# A nanobody against peptide deformylase, step by step

We start with a 112-residue nanobody lying against peptide deformylase from Elusimicrobium minutum. Every structure and binding outcome here is a computer prediction, with no laboratory measurement behind it.

Target: MAVRRIVKYGEDILRQKLKPVDFKTLEPQLDAILQDMHDTCMSFQGAGLSANQIGLTHRIAMIFIPEKTPKGEAQKFKRYVVINPVIVSKKGCVTDEEGCLSLPGLWVEIERAESIVVHCLNEKGLPVEIHAKGFLAKALQHEIDHLDGKIFIDHADPKLKPEIKKELKKLSKNWS

Starting nanobody: EVQLVESGGGLVQAGGSLRLSCVASGISSLSIVVAWYRQPPGNERDWVATIIGDATWYADSVKGRFTVSRDNAKNTLYLQMNSLEPEDTATYYCWDFGFDIWGQGTLVTVSS

Predicted complex (target, then binder):
């Protein structure tokens, strides 16, 4: 379908908590929405994308987890589509570096739950329970934050936030 | 003012049934995403059941015994609890995702 513009830090839609969608109402448009999200995320080599990062207000996120791929073959991904996701359990704590397509060039150490349980609908509108650890847990928490109007730097050490804001002013001069 | 009020708790013998209600006021409708949690005495709050639209999920400990449902016309979330066990003794809370609010809780005590 189409590669869409990635919404950047400072734009209002990134701070909007998206309301859950009625799947039956959404279903006629869903394939087009998912194709645009897929094409956009892949074009910018992202690990995930939330719908509000391309200017949509549907509570939908998409995540790509690399699979083990034989030498000489193109990298394959397991795709997760989460509609109306909610995290119902969080356990443990892990810190790892995060970046975001909406804040290009910025990488910050972020604390996340080590494991989570997510309830959502898949692209067929069927109930799914995702038990996530590792990169999938990190990616899900990151993308669900976007749907809640939160961005990864909200979790940064408060002592570092002034430095982060200075770096963002510098970086944003080069964002297209 | 948005409020959630749980009711229907009480004392019941093992094997019995209870139906909990959670009534929302101050809003035109419950969120598409709502859930039940419970807090056993001296323990942390545990997830029990989730409803997203018509889709439902249940904790392993309650599958086949508990049923969550909603009546949108009455702004009410229900939890039908059958085949109750002493381990189900807890204060039960409802939660609305959209407003991120909790009810005050209703106590369920299951005697052996």
């Amino acid at each position: 379908m189409a590669v869409r513009r990635i919404v950047k830090y400072g734009e209002d839609i990134l701070r909007q908590k998206l309301k859950p969608v009625d799947f039956k109402t959404l279903e006629p448009q869903l394939d087009a929405i998912l194709q645009d999200m897929h094409d956009t995320c892949m074009s910018f080599q992202g690990a995930g994308l939330s719908a509000n990062q391309i200017g949509l207000t549907h509570r939908i996120a998409m995540i790509f987890i690399p699979e083990k791929t034989p030498k000489g073959e193109a990298q394959k991904f397991k795709r997760y589509v989460v509609i109306n996701p909610v995290i119902v359990s969080k356990k443990g704590c892990v810190t790892d570096e995060e970046g975001c397509l909406s804040l290009p060039g910025l990488w910050v150490e972020i604390e996340r739950a080590e494991s989570i349980v997510v309830h959502c609908l898949n692209e067929k509108g069927l109930p799914v329970e995702i038990h996530a650890k590792g990169f999938l847990a990190k990616a899900l928490q990151h993308e669900i934050d976007h749907l809640d109007g939160k961005i990864f730097i909200d979790h940064a050490d408060p002592k570092l936030k002034p430095e982060i804001k200075k770096e963002l002013k510098k970086l944003s001069k080069n964002w297209s | 003012e948005v409020q959630l009020v749980e009711s229907g708790g009480g004392l019941v013998q093992a094997g019995g049934s209870l139906r909990l209600s959670c009534v929302a006021s101050g809003i035109s409708s419950l969120s598409i995403v709502v859930a039940w949690y419970r807090q056993p005495p001296g323990n942390e709050r545990d997830w029990v059941a989730t409803i997203i639209g018509d889709a439902t999920w249940y904790a392993d400990s309650v599958k086949g015994r508990f049923t969550v449902s909603r009546d949108n016309a009455k702004n009410t979330l229900y939890l039908q609890m059958n085949s109750l066990e002493p381990e189900d003794t807890a204060t039960y809370y409802c939660w609305d995702f959209g407003f991120d609010i909790w009810g005050q809780g209703t106590l369920v005590t299951v005697s052996s």

Numbering runs sequentially along each chain, without an antibody scheme.

The nanobody's CDR2 covers a patch of target strands. Its Thr50 hydrogen-bonds to the target's His119, Ile52 touches Asn84 and His119, Ala55 meets Pro127, and Trp57 lies across His119, Cys120, Pro127 and Val128. Beside them, framework Trp47 rests on Val88 and His119, while Val33 in CDR1 and Trp95 in CDR3 meet Val86. Ile32, Asp54 and Phe97 reach toward the target's N-terminal region.

At each step we compare a variant with the parent sequence, the best design so far.

## 1. Thr50 to Leu, Trp57 to Gln

This CDR2 pair ranks worse than the parent sequence. Leucine lacks a hydroxyl to bond with the target's His119, and glutamine replaces a broad ring with a flexible polar chain. Either loss could matter, and the variant has no reliable pose to tell us which.

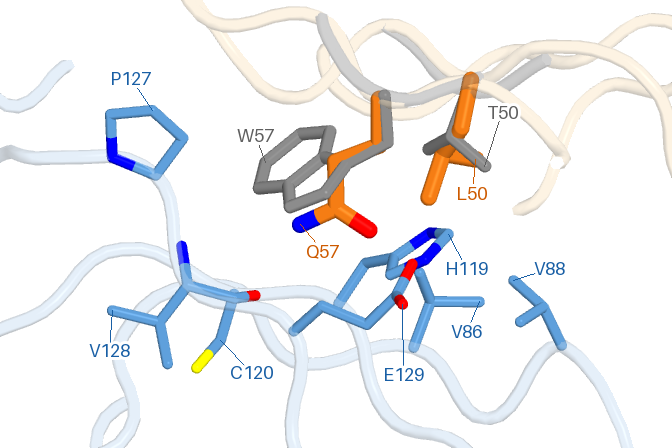
Thr50 to Leu and Trp57 to Gln, overlaid on the parent's pose near His119 and Pro127, with old side chains gray, new ones orange and target residues blue. The close-ups each come from a single predicted structure, whose polar contacts are dashed; the text follows the consensus of the predictions, so the two can differ.

## 2. Ile32 to Ser, Trp57 to Phe

Together these are predicted to destabilize the complex. Serine offers little to the target's Pro20, Val21 and Asp22, where Ile32 rests, and phenylalanine shrinks the ring over the strands. With the pose uncertain, we cannot apportion blame.

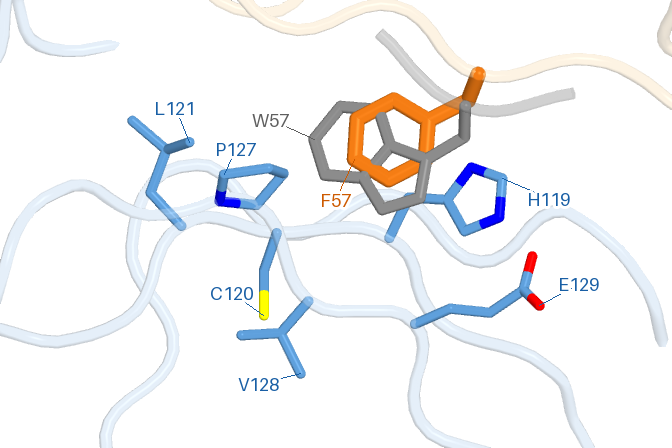
Trp57 to Phe beside the target's His119, Pro127 and Val128.

## 3. Trp57 to Thr

This single substitution is predicted to be damaging. Tryptophan both covers the strands and hydrogen-bonds to the backbone of the target's Val128. No dependable pose emerges, but threonine is probably too short to do either job.

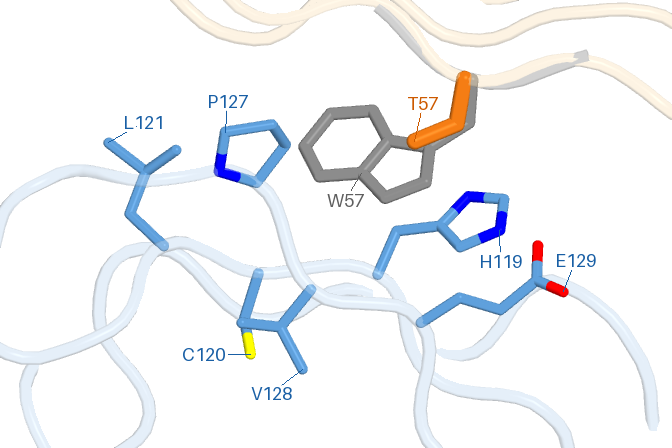
Trp57 to Thr, overlaid on the parent's pose near His119 and Val128.

## 4. Ala55 to Asn, Trp57 to Phe

The variant scores below the parent sequence, and its placement is unclear. A polar amide may be a poor partner for the target's nonpolar Pro127, which Ala55 touches, but the smaller ring at 57 could equally be responsible.

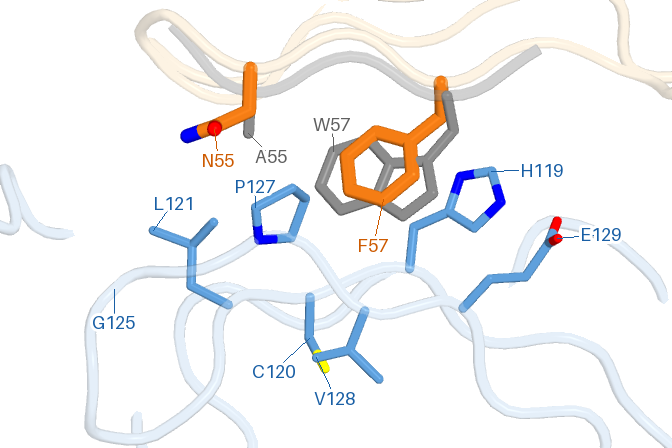
Ala55 to Asn and Trp57 to Phe around the target's Pro127.

## 5. Thr50 to Val, Trp57 to Tyr

We expect this combination to hurt binding. Valine keeps threonine's shape but cannot hydrogen-bond to the target's His119, while tyrosine keeps a ring but moves its hydrogen-bond donor. These are plausible costs, though the geometry remains unresolved.

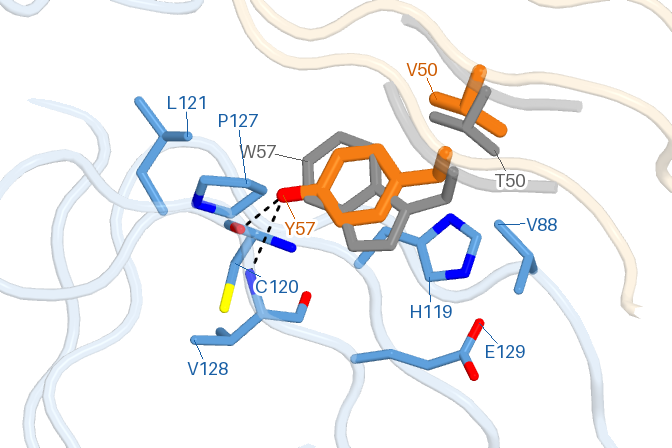
Thr50 to Val and Trp57 to Tyr near the target's His119 and Val128.

## 6. Ala55 to Val

On its own, this substitution ranks worse. A larger nonpolar group seems a reasonable match for the target's Pro127, yet the model finds no convincing pose. The known contacts do not explain the result.

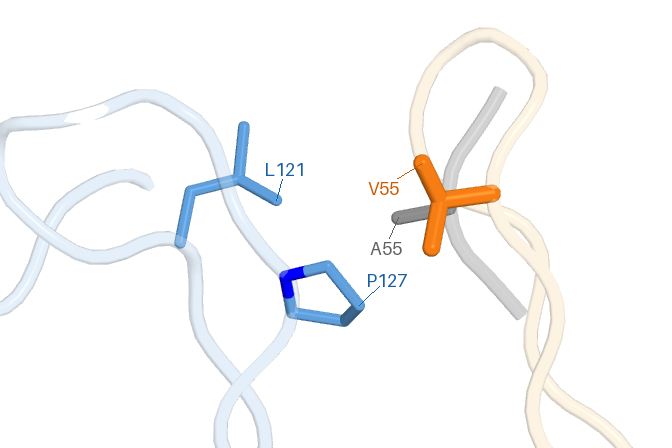
Ala55 to Val near the target's Leu121 and Pro127.

## 7. Ile32 to Thr, Ile52 to Val

The prediction is a less stable complex. Both side chains get smaller, one beside the target's Pro20 and the other beside Asn84 and His119. Thinner packing is a possible cause, although the new arrangement is uncertain.

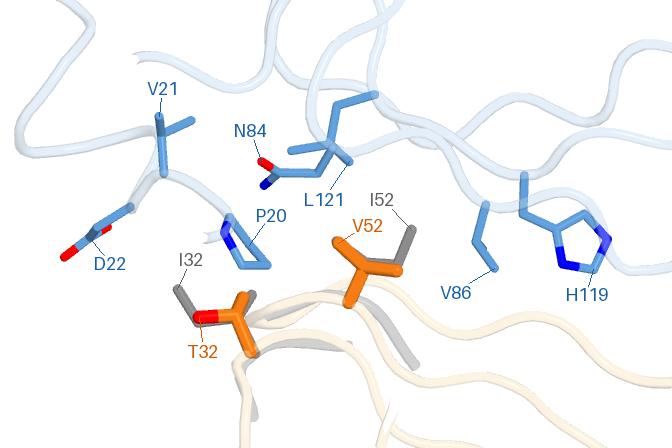
Ile32 to Thr and Ile52 to Val near the target's Pro20, Asn84 and His119.

## 8. Ile52 to Val, Trp57 to His

This variant also scores below the parent sequence. Both original residues lean on the target's His119, and both replacements offer less nonpolar surface. That may leave the strands poorly covered, but we have no firm pose to check.

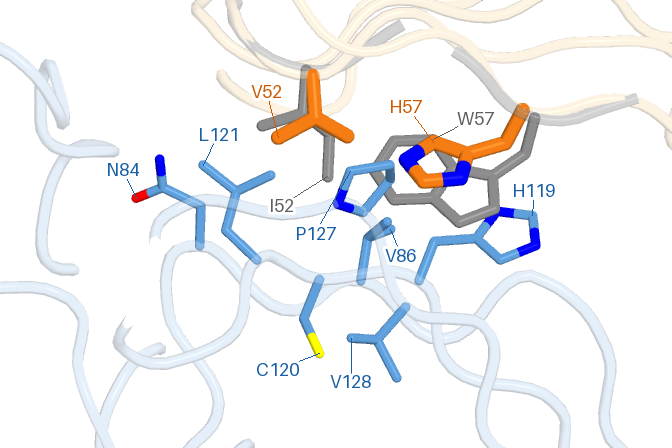
Ile52 to Val and Trp57 to His, overlaid on the parent's pose around His119.

## 9. Ile52 to Val, Phe97 to Tyr

These substitutions are expected to hurt. Phe97 sits against the target's Lys17, Pro20 and Arg59, and tyrosine adds a hydroxyl there. Again the pose is unsettled. Val52 now appears in three lower-ranking variants, though never alone.

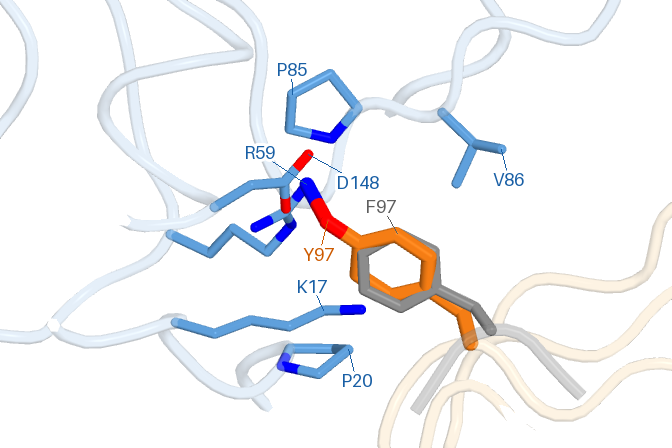
Phe97 to Tyr among the target's Lys17, Pro20 and Arg59.

## 10. Ile52 to Tyr, Asp100 to Ser

This pair ranks better and becomes the parent sequence. Tyr52 hydrogen-bonds to the target's Asn84 and to the backbone at Ile83 and Asn84, while packing against Cys120 and Leu121. A ring tipped with a hydroxyl seems well suited to this meeting of strand and loop. In CDR3, Ser100 bonds to Lys17, where aspartate has no steady partner, so either substitution may contribute.

Elsewhere, framework Tyr37 gains a hydrogen bond to the target's Val88 backbone. Trp57 loses its Cys120 contact and its bond to Val128, and Trp95 leaves Val86.

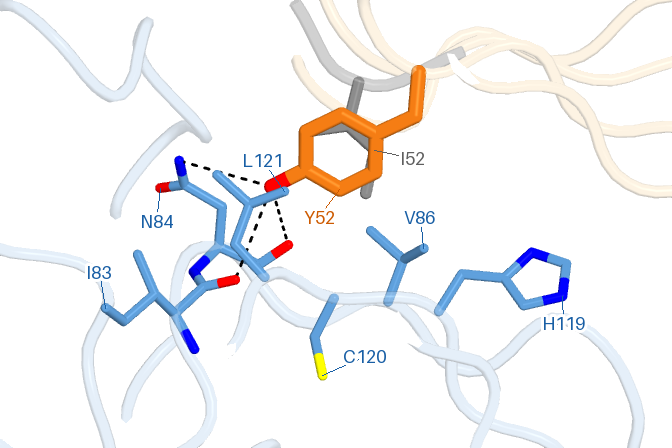
Ile52 to Tyr beside the target's Ile83, Asn84, Cys120 and Leu121.

## 11. Trp57 to Phe, Ser100 to Asp

The two are predicted to stabilize the complex, and we keep both. Phe57 touches the same target residues as the tryptophan it replaces: His119, Pro127, Val128 and Glu129. The restored Asp100 now forms a salt bridge with Lys17. Tyr52 gains His119 and Pro127, and Trp95 returns to Val86, while CDR1 lets go of Pro20 and Asp22.

Why does Phe57 fare differently from steps 2 and 4? Perhaps tryptophan is dispensable once its backbone bond is gone, but the accompanying substitutions differ too.

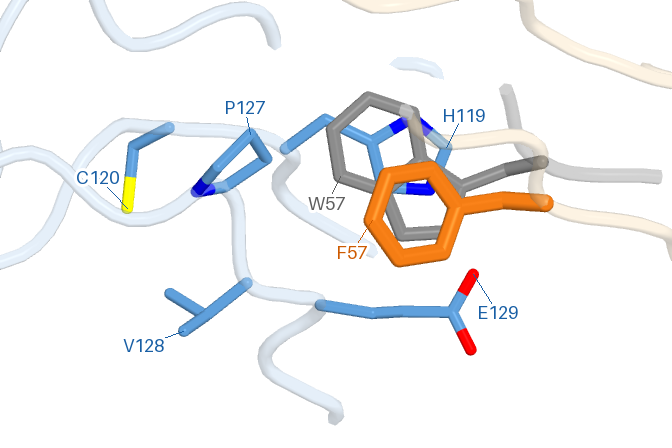
Trp57 to Phe against the target's His119, Pro127, Val128 and Glu129.

## 12. Tyr52 to Pro, Phe57 to Tyr

The variant ranks far worse, with no trustworthy pose. Proline cannot reproduce tyrosine's bond to the target's Asn84 backbone and may distort CDR2. The added hydroxyl at 57 could also contribute.

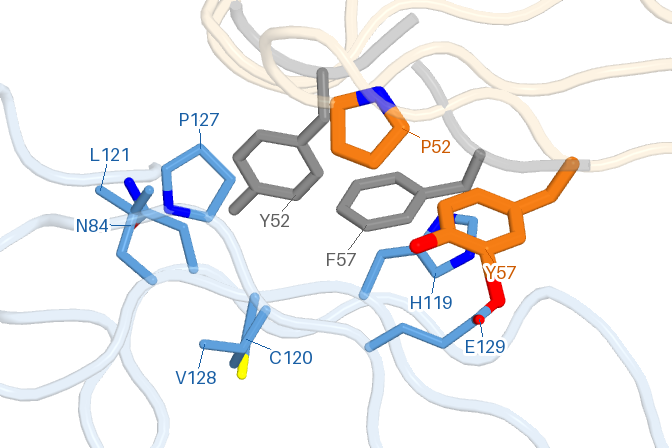
Tyr52 to Pro and Phe57 to Tyr near the target's Asn84, His119 and Pro127.

## 13. Phe97 to Gly

Removing this side chain is predicted to be advantageous, and Gly97 carries forward. Yet the ring's contacts with the target's Pro20, Arg59 and Val86 disappear, as does the salt bridge from Asp100 to Lys17. Contacts cannot explain the gain; a more flexible CDR3 might let the rest settle better.

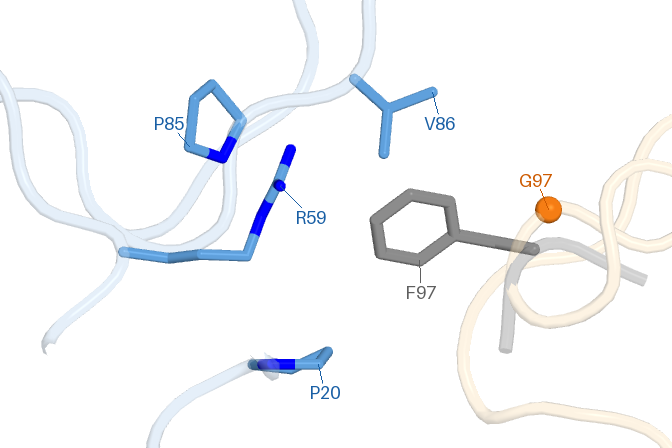
Phe97 to Gly near the target's Pro20, Arg59 and Val86.

## 14. Gly53 to Asp, Ala55 to Val

This CDR2 pair scores above the parent sequence and replaces it. Val55 rests on the target's Pro127, as alanine does, and Asp53 has no steady partner. Valine may cover the proline more fully here, but step 6 shows that size alone is not enough. The changed surroundings or Asp53 could make the difference.

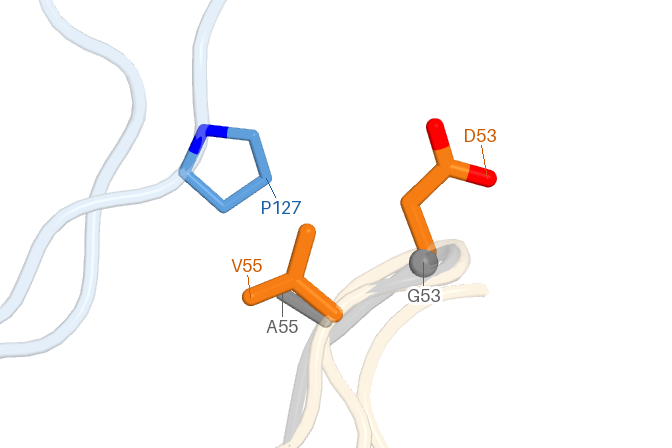
Gly53 to Asp and Ala55 to Val, with the target's Pro127.

## 15. Tyr52 to Trp, Val55 to Ile

Enlarging both residues is predicted to be severely damaging. Tryptophan lacks the hydroxyl for the target's Asn84 backbone, and the two bulkier groups may crowd each other near Pro127. Without a clear pose, that remains an inference.

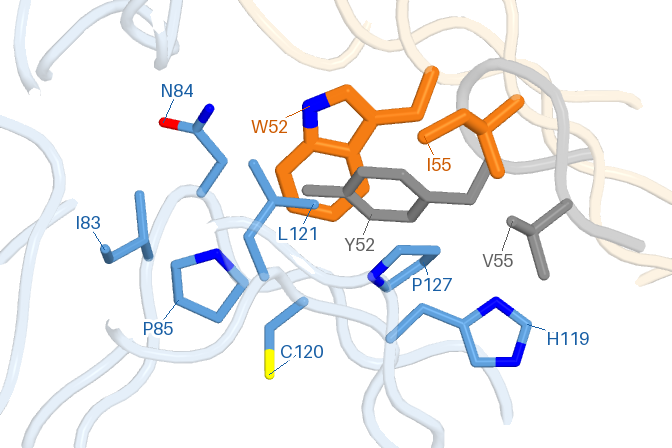
Tyr52 to Trp and Val55 to Ile near the target's Asn84, Leu121 and Pro127.

## 16. Tyr52 to Leu, Phe57 to Ile

This variant scores far below the parent sequence and has no well-defined placement. Both rings over the target's His119 and Pro127 are gone, along with the side-chain bond to Asn84. Nonpolar character alone appears insufficient.

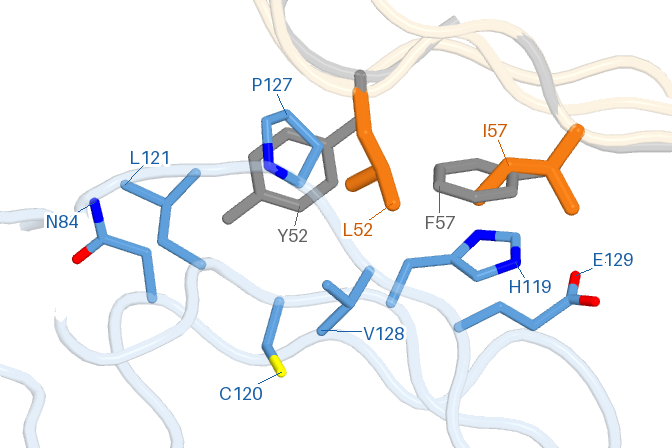
Tyr52 to Leu and Phe57 to Ile, overlaid on the parent's pose near Asn84, His119 and Pro127.

## What the predictions favor

The best design comes from step 14. It ranks far better than the start, has a confidently modelled interface, and carries Tyr52, Asp53, Val55, Phe57 and Gly97.

Final nanobody: EVQLVESGGGLVQAGGSLRLSCVASGISSLSIVVAWYRQPPGNERDWVATIYDDVTFYADSVKGRFTVSRDNAKNTLYLQMNSLEPEDTATYYCWDGGFDIWGQGTLVTVSS

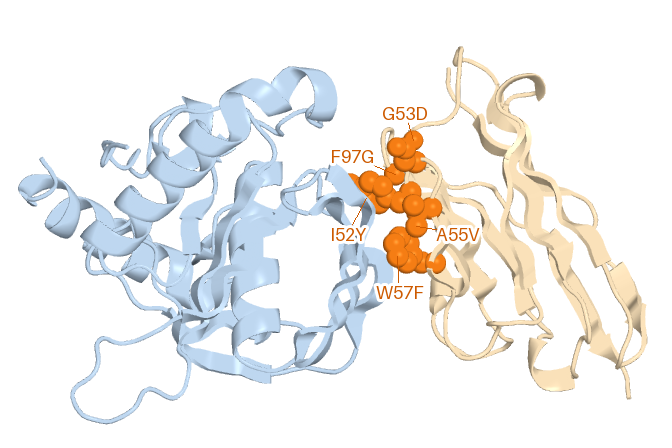
The final complex, with the target pale blue, the nanobody pale orange and side chains that differ from the start as orange spheres.

The predictions favor a compact grip around the target's His119 and Pro127. At nanobody position 52 they favor tyrosine, with its ring on the strands and its hydroxyl toward Asn84, although it is never tested alone. Alongside it, they favor phenylalanine at 57 and a modest nonpolar side chain at 55.

The supporting nanobody residues are Thr50, hydrogen-bonded to the target's His119; Trp47, covering Val88 and His119; Tyr37, bonded to the Val88 backbone; and Val33 and Trp95, against Val86. Contacts with the target's N-terminal region appear expendable, and position 97 does better as glycine than as phenylalanine.

The predictions argue against losing Thr50's hydroxyl, replacing Tyr52, or putting a nonaromatic side chain at 57. Most of that evidence comes from paired substitutions, and positions 55 and 57 remind us to judge each side chain together with its neighbors.